# Fitting a nanobody to a charged helical face

A protein surface that mixes aromatic rings with charged side chains poses an awkward chemical problem. The rings gain from being covered, while the charges pay a price for losing their water unless a suitable partner replaces it. The target here, the D-serine dehydratase transcriptional activator from Gammaproteobacteria, offers such a site: a mostly helical patch where tryptophan and phenylalanine lie among arginines, lysines and glutamates.

The binder is a 122-residue nanobody. All structures and effects on binding described here come from prediction rather than from laboratory tests.

Target sequence, possibly one domain of the protein: METLKELGTRLLNGWQLSKLYTFEVAARHESFALAAEELSLTPSAVSHRINQLEEELGIQLFVRSHRKVELTHEGKRVFWALKVLAG

Starting nanobody: QVQLQESGGGLVQAGGSLRLSCAASGTIRKIYYSGWYRQAPGKERELVAGILSSGSTDYADSVKGRFTISRDNAKNTVYLQMNSLKPEDTAVYYCAVNASLPSDPYSSTDYWGQGTQVTVSS

The two are predicted to dock like this:
Amino acid sequence: METLKELGTRLLNGWQLSKLYTFEVAARHESFALAAEELSLTPSAVSHRINQLEEELGIQLFVRSHRKVELTHEGKRVFWALKVLAG
Amino acid sequence: QVQLQESGGGLVQAGGSLRLSCAASGTIRKIYYSGWYRQAPGKERELVAGILSSGSTDYADSVKGRFTISRDNAKNTVYLQMNSLKPEDTAVYYCAVNASLPSDPYSSTDYWGQGTQVTVSS
Repeated sequence: METLKELGTRLLNGWQLSKLYTFEVAARHESFALAAEELSLTPSAVSHRINQLEEELGIQLFVRSHRKVELTHEGKRVFWALKVLAG
Repeated sequence: QVQLQESGGGLVQAGGSLRLSCAASGTIRKIYYSGWYRQAPGKERELVAGILSSGSTDYADSVKGRFTISRDNAKNTVYLQMNSLKPEDTAVYYCAVNASLPSDPYSSTDYWGQGTQVTVSS
């Protein structure tokens, strides 16, 4: 499967850079509330951007719990792919 | 300012093991994630293993089952245990740490080590 290569190409060429940034911040903090604080957004706006990105990619990026958001397998692949491309 | 000190590289025969260490020094507010990357001559740098502050890990498919990333938070040190080494694992291995400083708690900065050579002979 070439899902990671396809995601990398789409992420580099797409209009989705602001949503990917929102995802990176949320993943780094493992918290939508802390990501919202950094981004000067509401937690619901962060969640909405993540939901839109998930729909556009056709995958779930987070498994949400009461106090902690965790990356799914696919979410880990996207997150670490961003770190390879950015680094 | 954060500084990384890598150690543990060297020459080893195929099937052998090495343990890389990366100690972060300086005043750190929070380490968001750490990782090991590698780059062989003429190749692009690739992620080998990463670990988030929660302990969540991810690995390159080529190293799963052979390599283990771990950390010691008391020492601000991240490790890569490399078992069953193969000649294709030969590369310069780089430690990376993403952290915020007390002076700027909302920023995050990638800090990179100098790299350590791992050579696996057949």

Residues are numbered sequentially along each chain, not by an antibody scheme. Each step makes one edit to the running best, initially the starting nanobody, and is compared against it.

## Step 1: L52G

The binder's L52, in the CDR2 loop, rests against the target's F79 and W80. With glycine in its place, the design ranks far worse, and no reliable binding pose is predicted. Glycine removes the whole side chain and loosens the backbone, probably leaving the aromatic pair without a hydrophobic partner it needs.

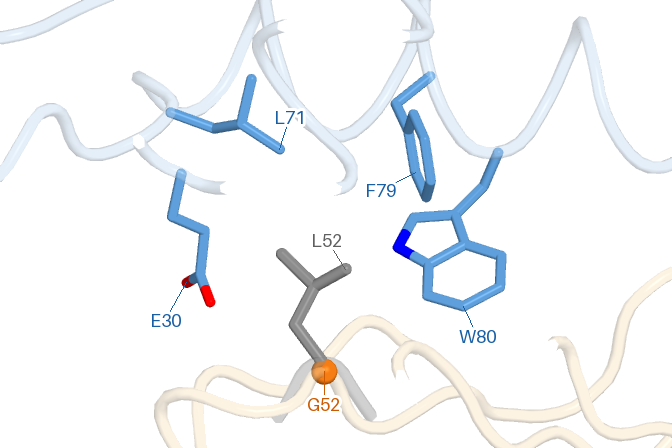
L52G laid onto the earlier pose near the target's E30, L71, F79 and W80, with the old side chain in gray, the new residue in orange and the target's residues in blue. The close-ups each come from a single predicted structure, whose polar contacts are dashed; only those that persist from model to model count as bonds in the text.

## Step 2: Y106R

In CDR3, the binder's Y106 lies against the target's E37 and E38 and hydrogen-bonds to E37. Arginine here ranks about the same and is not kept. It only grazes E38, while the binder's Y37 gains contact with the target's K83. A positive charge beside glutamates looks attractive, but no salt bridge forms.

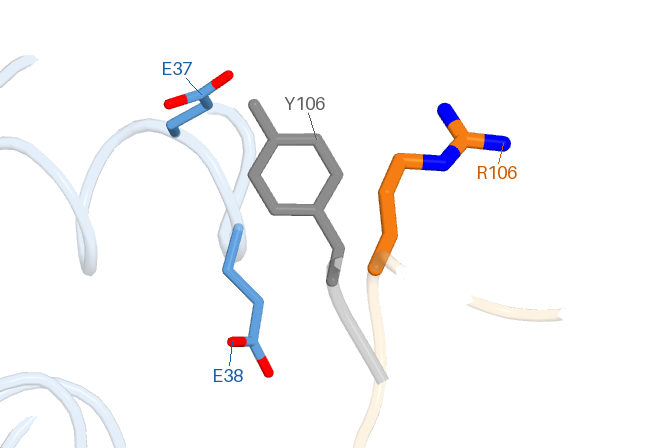
Y106R beside the target's E37 and E38.

## Step 3: Y33M

The binder's Y33, in CDR1, packs against the target's F79, W80 and K83, with a hydrogen bond to K83. Swapping it for methionine leaves the ranking essentially unchanged, so tyrosine stays.

Methionine keeps the packing without the hydrogen bond. The binder's Y37 now bonds to the backbone of the target's W80, and the binder's D110 forms a salt bridge with K83. Meanwhile, hydrogen bonds are lost from the binder's R45 to the target's G87, and from the binder's S53 and S54 backbone to the target's E30. Gains and losses may simply cancel.

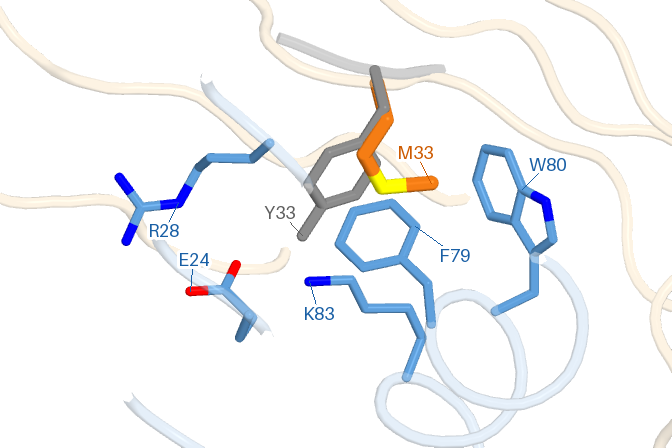
Y33M among the target's F79, W80 and K83.

## Step 4: G50T

The binder's G50, in CDR2, makes only faint contact with the target's W80. The threonine variant is far inferior by the score and has no dependable predicted pose. A branched side chain probably does not fit where glycine lets the tryptophan come close.

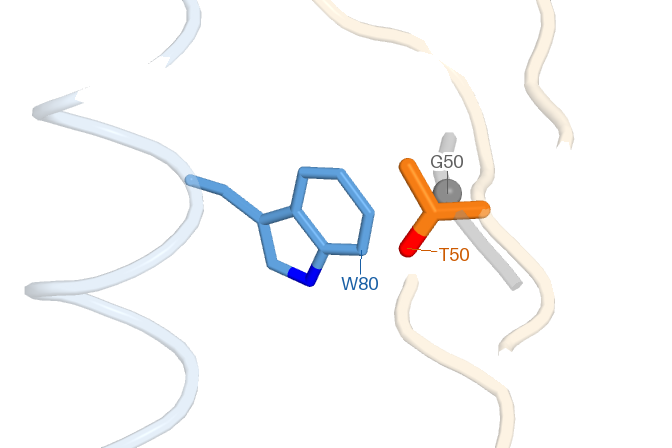
G50T next to the target's W80.

## Step 5: L52A

This edit shortens the binder's L52, which covers the target's F79 and W80, to alanine. The design ranks far worse, with no settled pose. Alanine lacks glycine's unusual flexibility, so the missing hydrophobic bulk is the likelier cause in both cases.

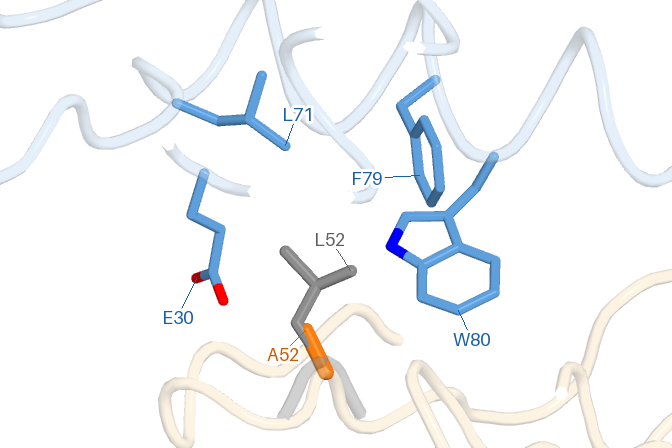
L52A laid onto the earlier pose near the target's E30, L71, F79 and W80.

## Step 6: S53A

The binder's S53, in CDR2, hydrogen-bonds to the target's E30. Alanine here ranks better, and S53A joins the running best.

The new methyl group just brushes E30, but the binder's neighboring L52 now packs against that glutamate. Removing the hydroxyl may let the loop settle more snugly. A hydrogen bond near the surface competes with water and can be worth less than it appears.

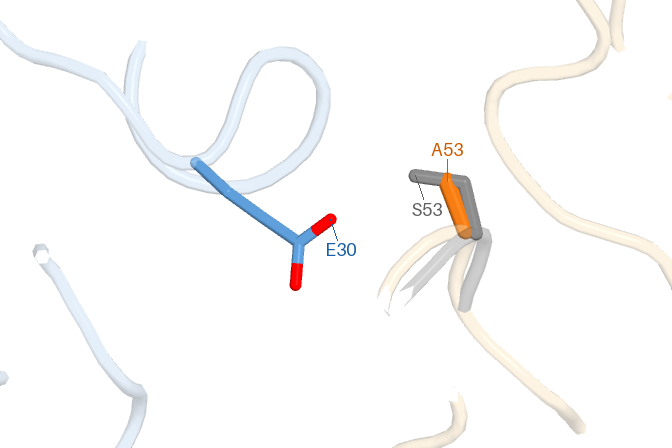
S53A beside the target's E30.

## Step 7: Y33R

Arginine replaces the binder's Y33, which packs on the target's F79, W80 and K83 and bonds to K83. The result is far inferior by the score.

R33 retains the packing and makes a salt bridge with the target's E24, and the binder's S56 gains a hydrogen bond to the target's K76. However, the new positive charge sits close to the target's R28 and K83. That repulsion plausibly outweighs the gains.

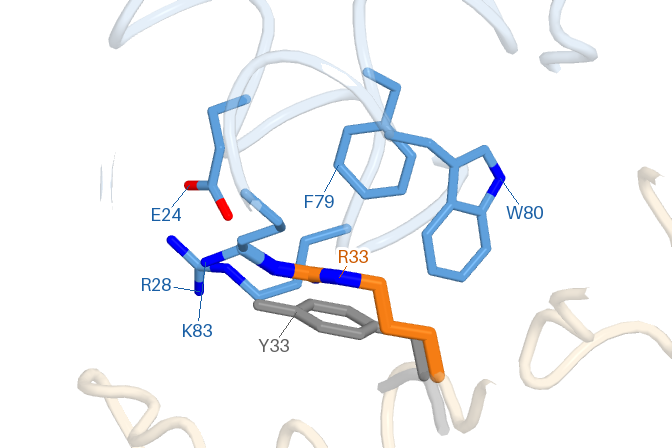
Y33R among the target's E24, R28, F79, W80 and K83.

## Step 8: I51W

The binder's I51, in CDR2, has only a glancing contact with the target's W80. With tryptophan here, the design ranks far worse. The large ring adds no real packing against W80, and the binder's L52 loses its contact with the target's E30. This position usually points into the nanobody's own core, so the extra bulk may distort the loop.

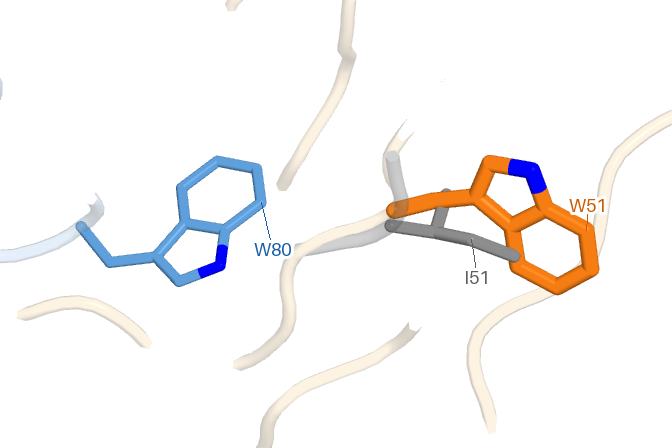
I51W near the target's W80.

## Step 9: Y33W

Tryptophan takes the place of the binder's Y33, against the target's F79, W80 and K83. The design ranks level with the running best, which keeps its tyrosine. W33 covers the same residues but loses the hydrogen bond to K83, whose backbone now bonds to the binder's Y37. As with methionine, a neutral side chain that preserves the packing seems sufficient.

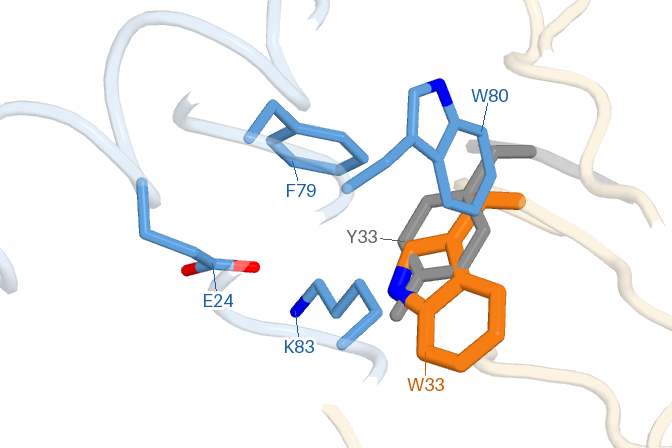
Y33W against the target's F79, W80 and K83.

## Step 10: A53V

The binder's A53 lightly touches the target's E30. Enlarging it to valine is inferior by the score. Valine only skims the target's R28 and E30, and the binder's S108 stops packing against R28. The branched side chain may nudge the interface out of place, which suggests that alanine's advantage depends on being small as well as nonpolar.

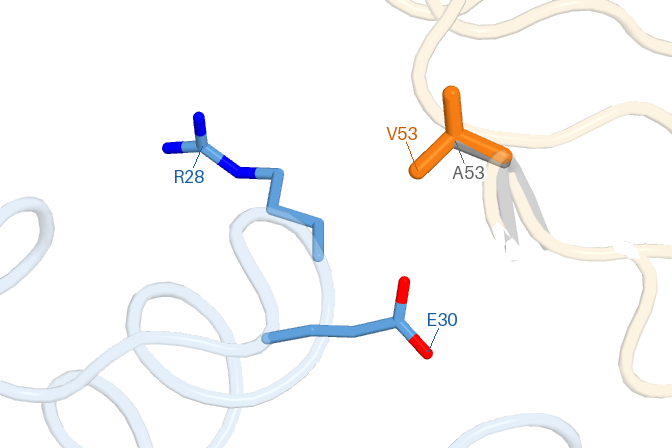
A53V near the target's R28 and E30.

## Step 11: L52A

Alanine is tried again at the binder's L52, which with S53A in place contacts the target's E30 as well as F79 and W80. The variant ranks far worse, and again no trustworthy pose emerges. The edit next door has apparently not reduced the need for leucine.

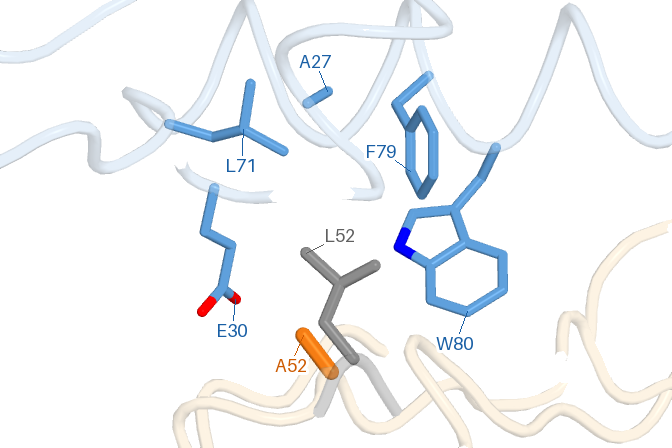
L52A with the target's A27, E30, L71, F79 and W80.

## Step 12: S107V

The binder's S107, in CDR3, has no consistent contact with the target. Changing it to valine ranks worse. Valine makes no lasting contact either, so the interface does not explain the result, though the loop's preferred shape may have changed.

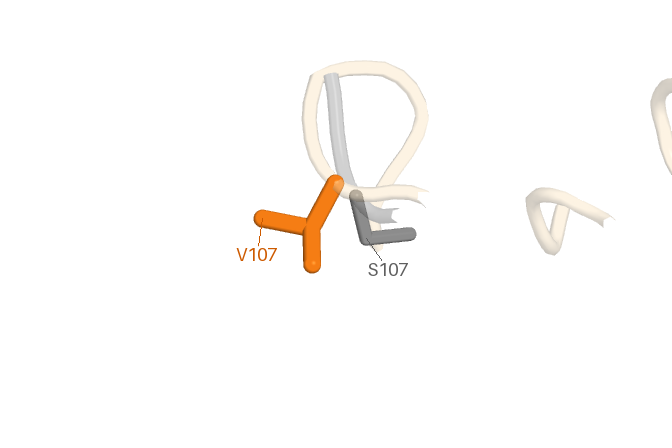
S107V, with no target residue close enough to be drawn.

## Step 13: Y106Q

The binder's Y106, now lying against the target's E37 and E38, becomes glutamine. By the score, neither design is clearly superior, and tyrosine remains. Glutamine barely reaches the glutamates, so the ring's packing there appears to contribute little.

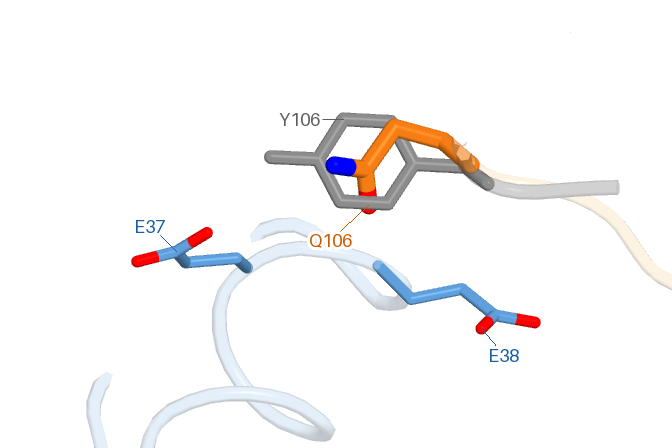
Y106Q beside the target's E37 and E38.

## Step 14: Y33H

Histidine replaces the binder's Y33, with its packing on the target's F79, W80 and K83 and its hydrogen bond to K83. This design is superior by the score, and Y33H is carried forward alongside S53A.

H33 packs on the same residues, without the hydrogen bond in this model. A compact, mostly neutral ring may suit the space while avoiding arginine's repulsion. Still, methionine and tryptophan make the same contacts with no gain, so contacts alone do not explain histidine's edge.

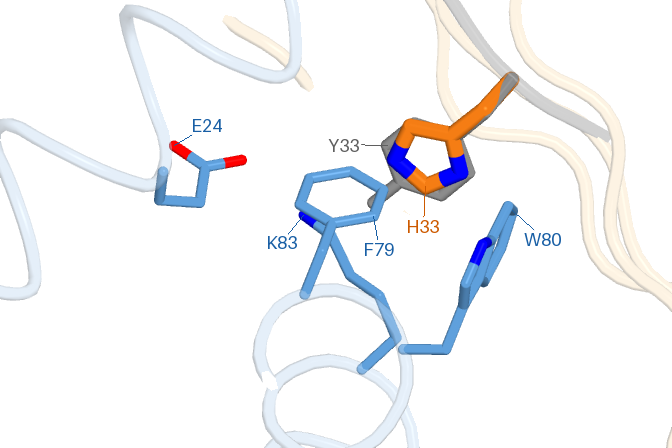
Y33H against the target's F79, W80 and K83.

## Step 15: N98Q

In CDR3, the binder's N98 is just within reach of the target's R28 and K83. Lengthening it to glutamine ranks worse. Q98 packs against R28 and hydrogen-bonds to K83, but the binder's S108 loses its hydrogen bond to R28. The longer side chain may disturb an arrangement worth more than the contacts it adds.

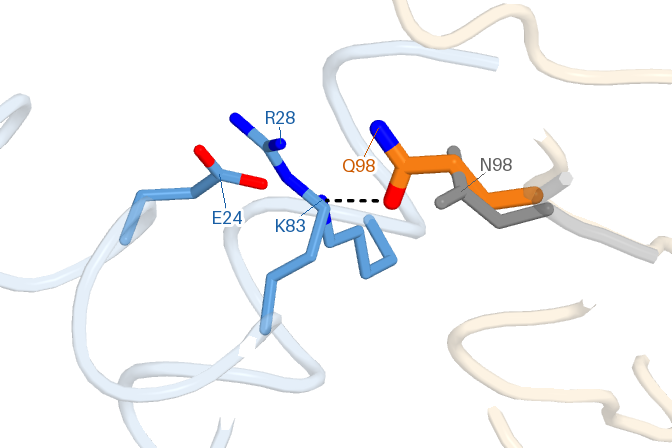
N98Q near the target's E24, R28 and K83.

## Step 16: L52N

Asparagine, similar in shape to leucine but polar, replaces the binder's L52 against the target's E30, F79 and W80. The design is far inferior by the score, and its pose cannot be predicted with confidence. Together with glycine and alanine, this suggests that the position needs both bulk and a nonpolar surface.

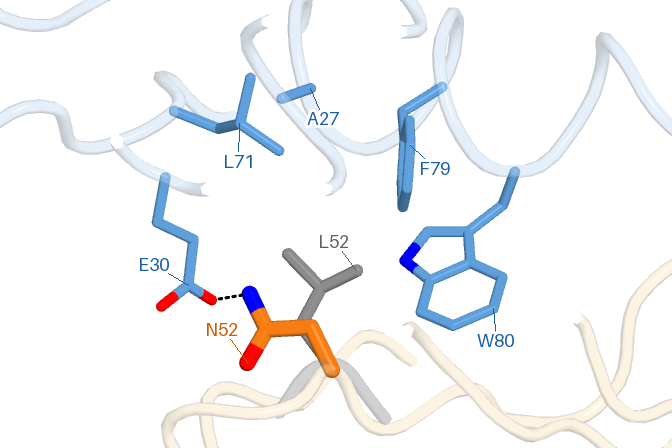
L52N with the target's A27, E30, L71, F79 and W80.

## Step 17: Y106N

The binder's Y106, which at this stage packs on the target's E38, becomes asparagine. The ranking hardly moves, and the edit is not adopted. Asparagine keeps only a trace of contact with E38. Since arginine and glutamine are also tolerated, this position probably lies at a forgiving edge of the interface.

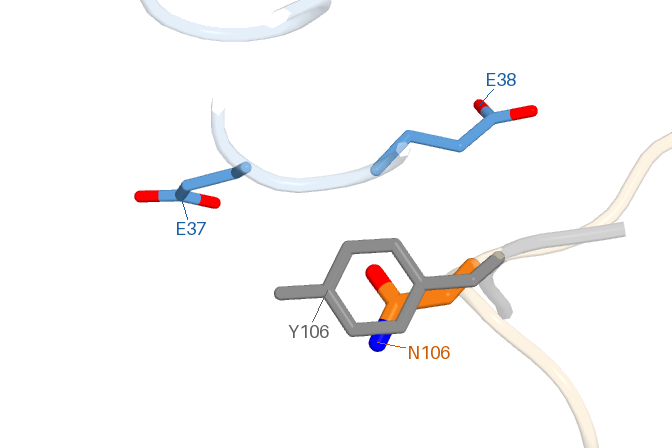
Y106N beside the target's E37 and E38.

## Step 18: Y32D

The binder's Y32, in CDR1, leans on the target's R28 and H29. Aspartate here ranks far worse. It scarcely touches R28 and forms no salt bridge. The binder's Y106 and S108 also lose their packing on the target's E38 and R28, respectively. The broad ring likely supports this side of the interface in a way that a short acid cannot.

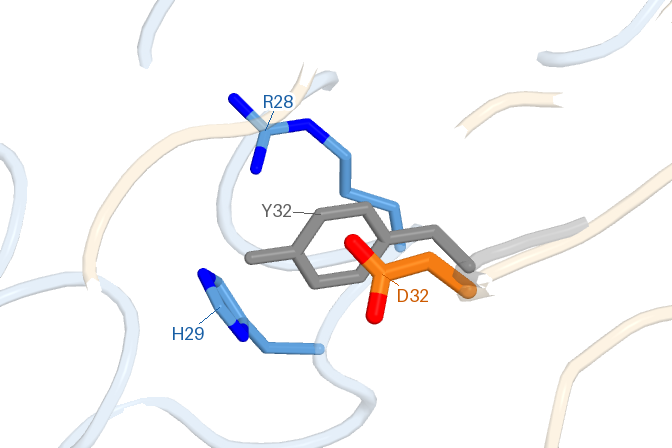
Y32D near the target's R28 and H29.

## Step 19: D58F

The binder's D58, in CDR2, sits against the target's K76 and W80. Phenylalanine is superior by the score, so D58F enters the running best.

F58 keeps those contacts and extends to the target's R77. The binder's D61 loses its salt bridge with R77, but the binder's K64 is also no longer close to that like charge. Lysine and arginine have long hydrocarbon stems, and a ring probably suits these and the tryptophan better than a carboxylate does.

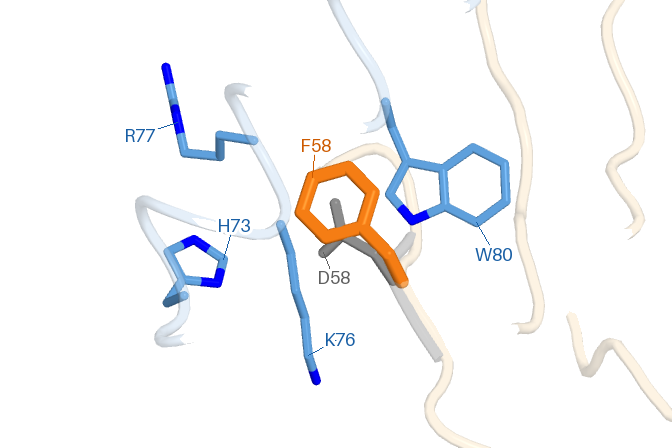
D58F among the target's H73, K76, R77 and W80.

## What this target wants from a binder

The best design overall carries Y33H/S53A/D58F. It ranks far better than the starting nanobody, and its interface is predicted with confidence.

Final nanobody: QVQLQESGGGLVQAGGSLRLSCAASGTIRKIYHSGWYRQAPGKERELVAGILASGSTFYADSVKGRFTISRDNAKNTVYLQMNSLKPEDTAVYYCAVNASLPSDPYSSTDYWGQGTQVTVSS

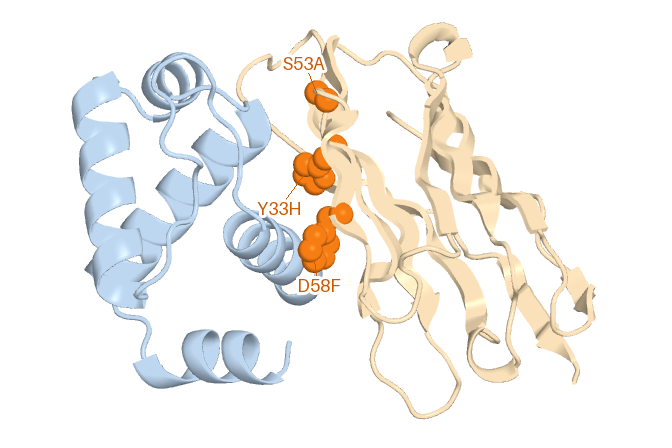
The final complex, with the target in pale blue, the binder in pale orange and the side chains that differ from the start as orange spheres.

Above all, the predictions favor covering the target's F79 and W80. The binder's H33 and L52 pack on both, while its F58 and framework L47 also meet W80. Leucine is the only residue tried at binder position 52 that holds a confident pose. Position 33 accepts several neutral side chains and does best with histidine, which also hydrogen-bonds to the target's K83 in the final model. At 58, phenylalanine is preferred to aspartate.

Around this core, the predictions favor keeping the binder's Y32 against the target's R28 and H29, along with the binder's G50, I51, N98 and S107. Binder position 53 does best with a small nonpolar residue, while 106 is permissive. Hydrogen bonds from the binder's S54, T57 and S108 to the target's E30, K76 backbone and R28 persist, though no edit tests them directly.

The edits to avoid are those that shrink or polarize the binder's L52, put a positive charge at 33, trade the ring at 32 for a short acid, or add bulk at 50, 51 or 53. Despite the many charges on this surface, predicted binding benefits more from well-fitted packing than from added charge.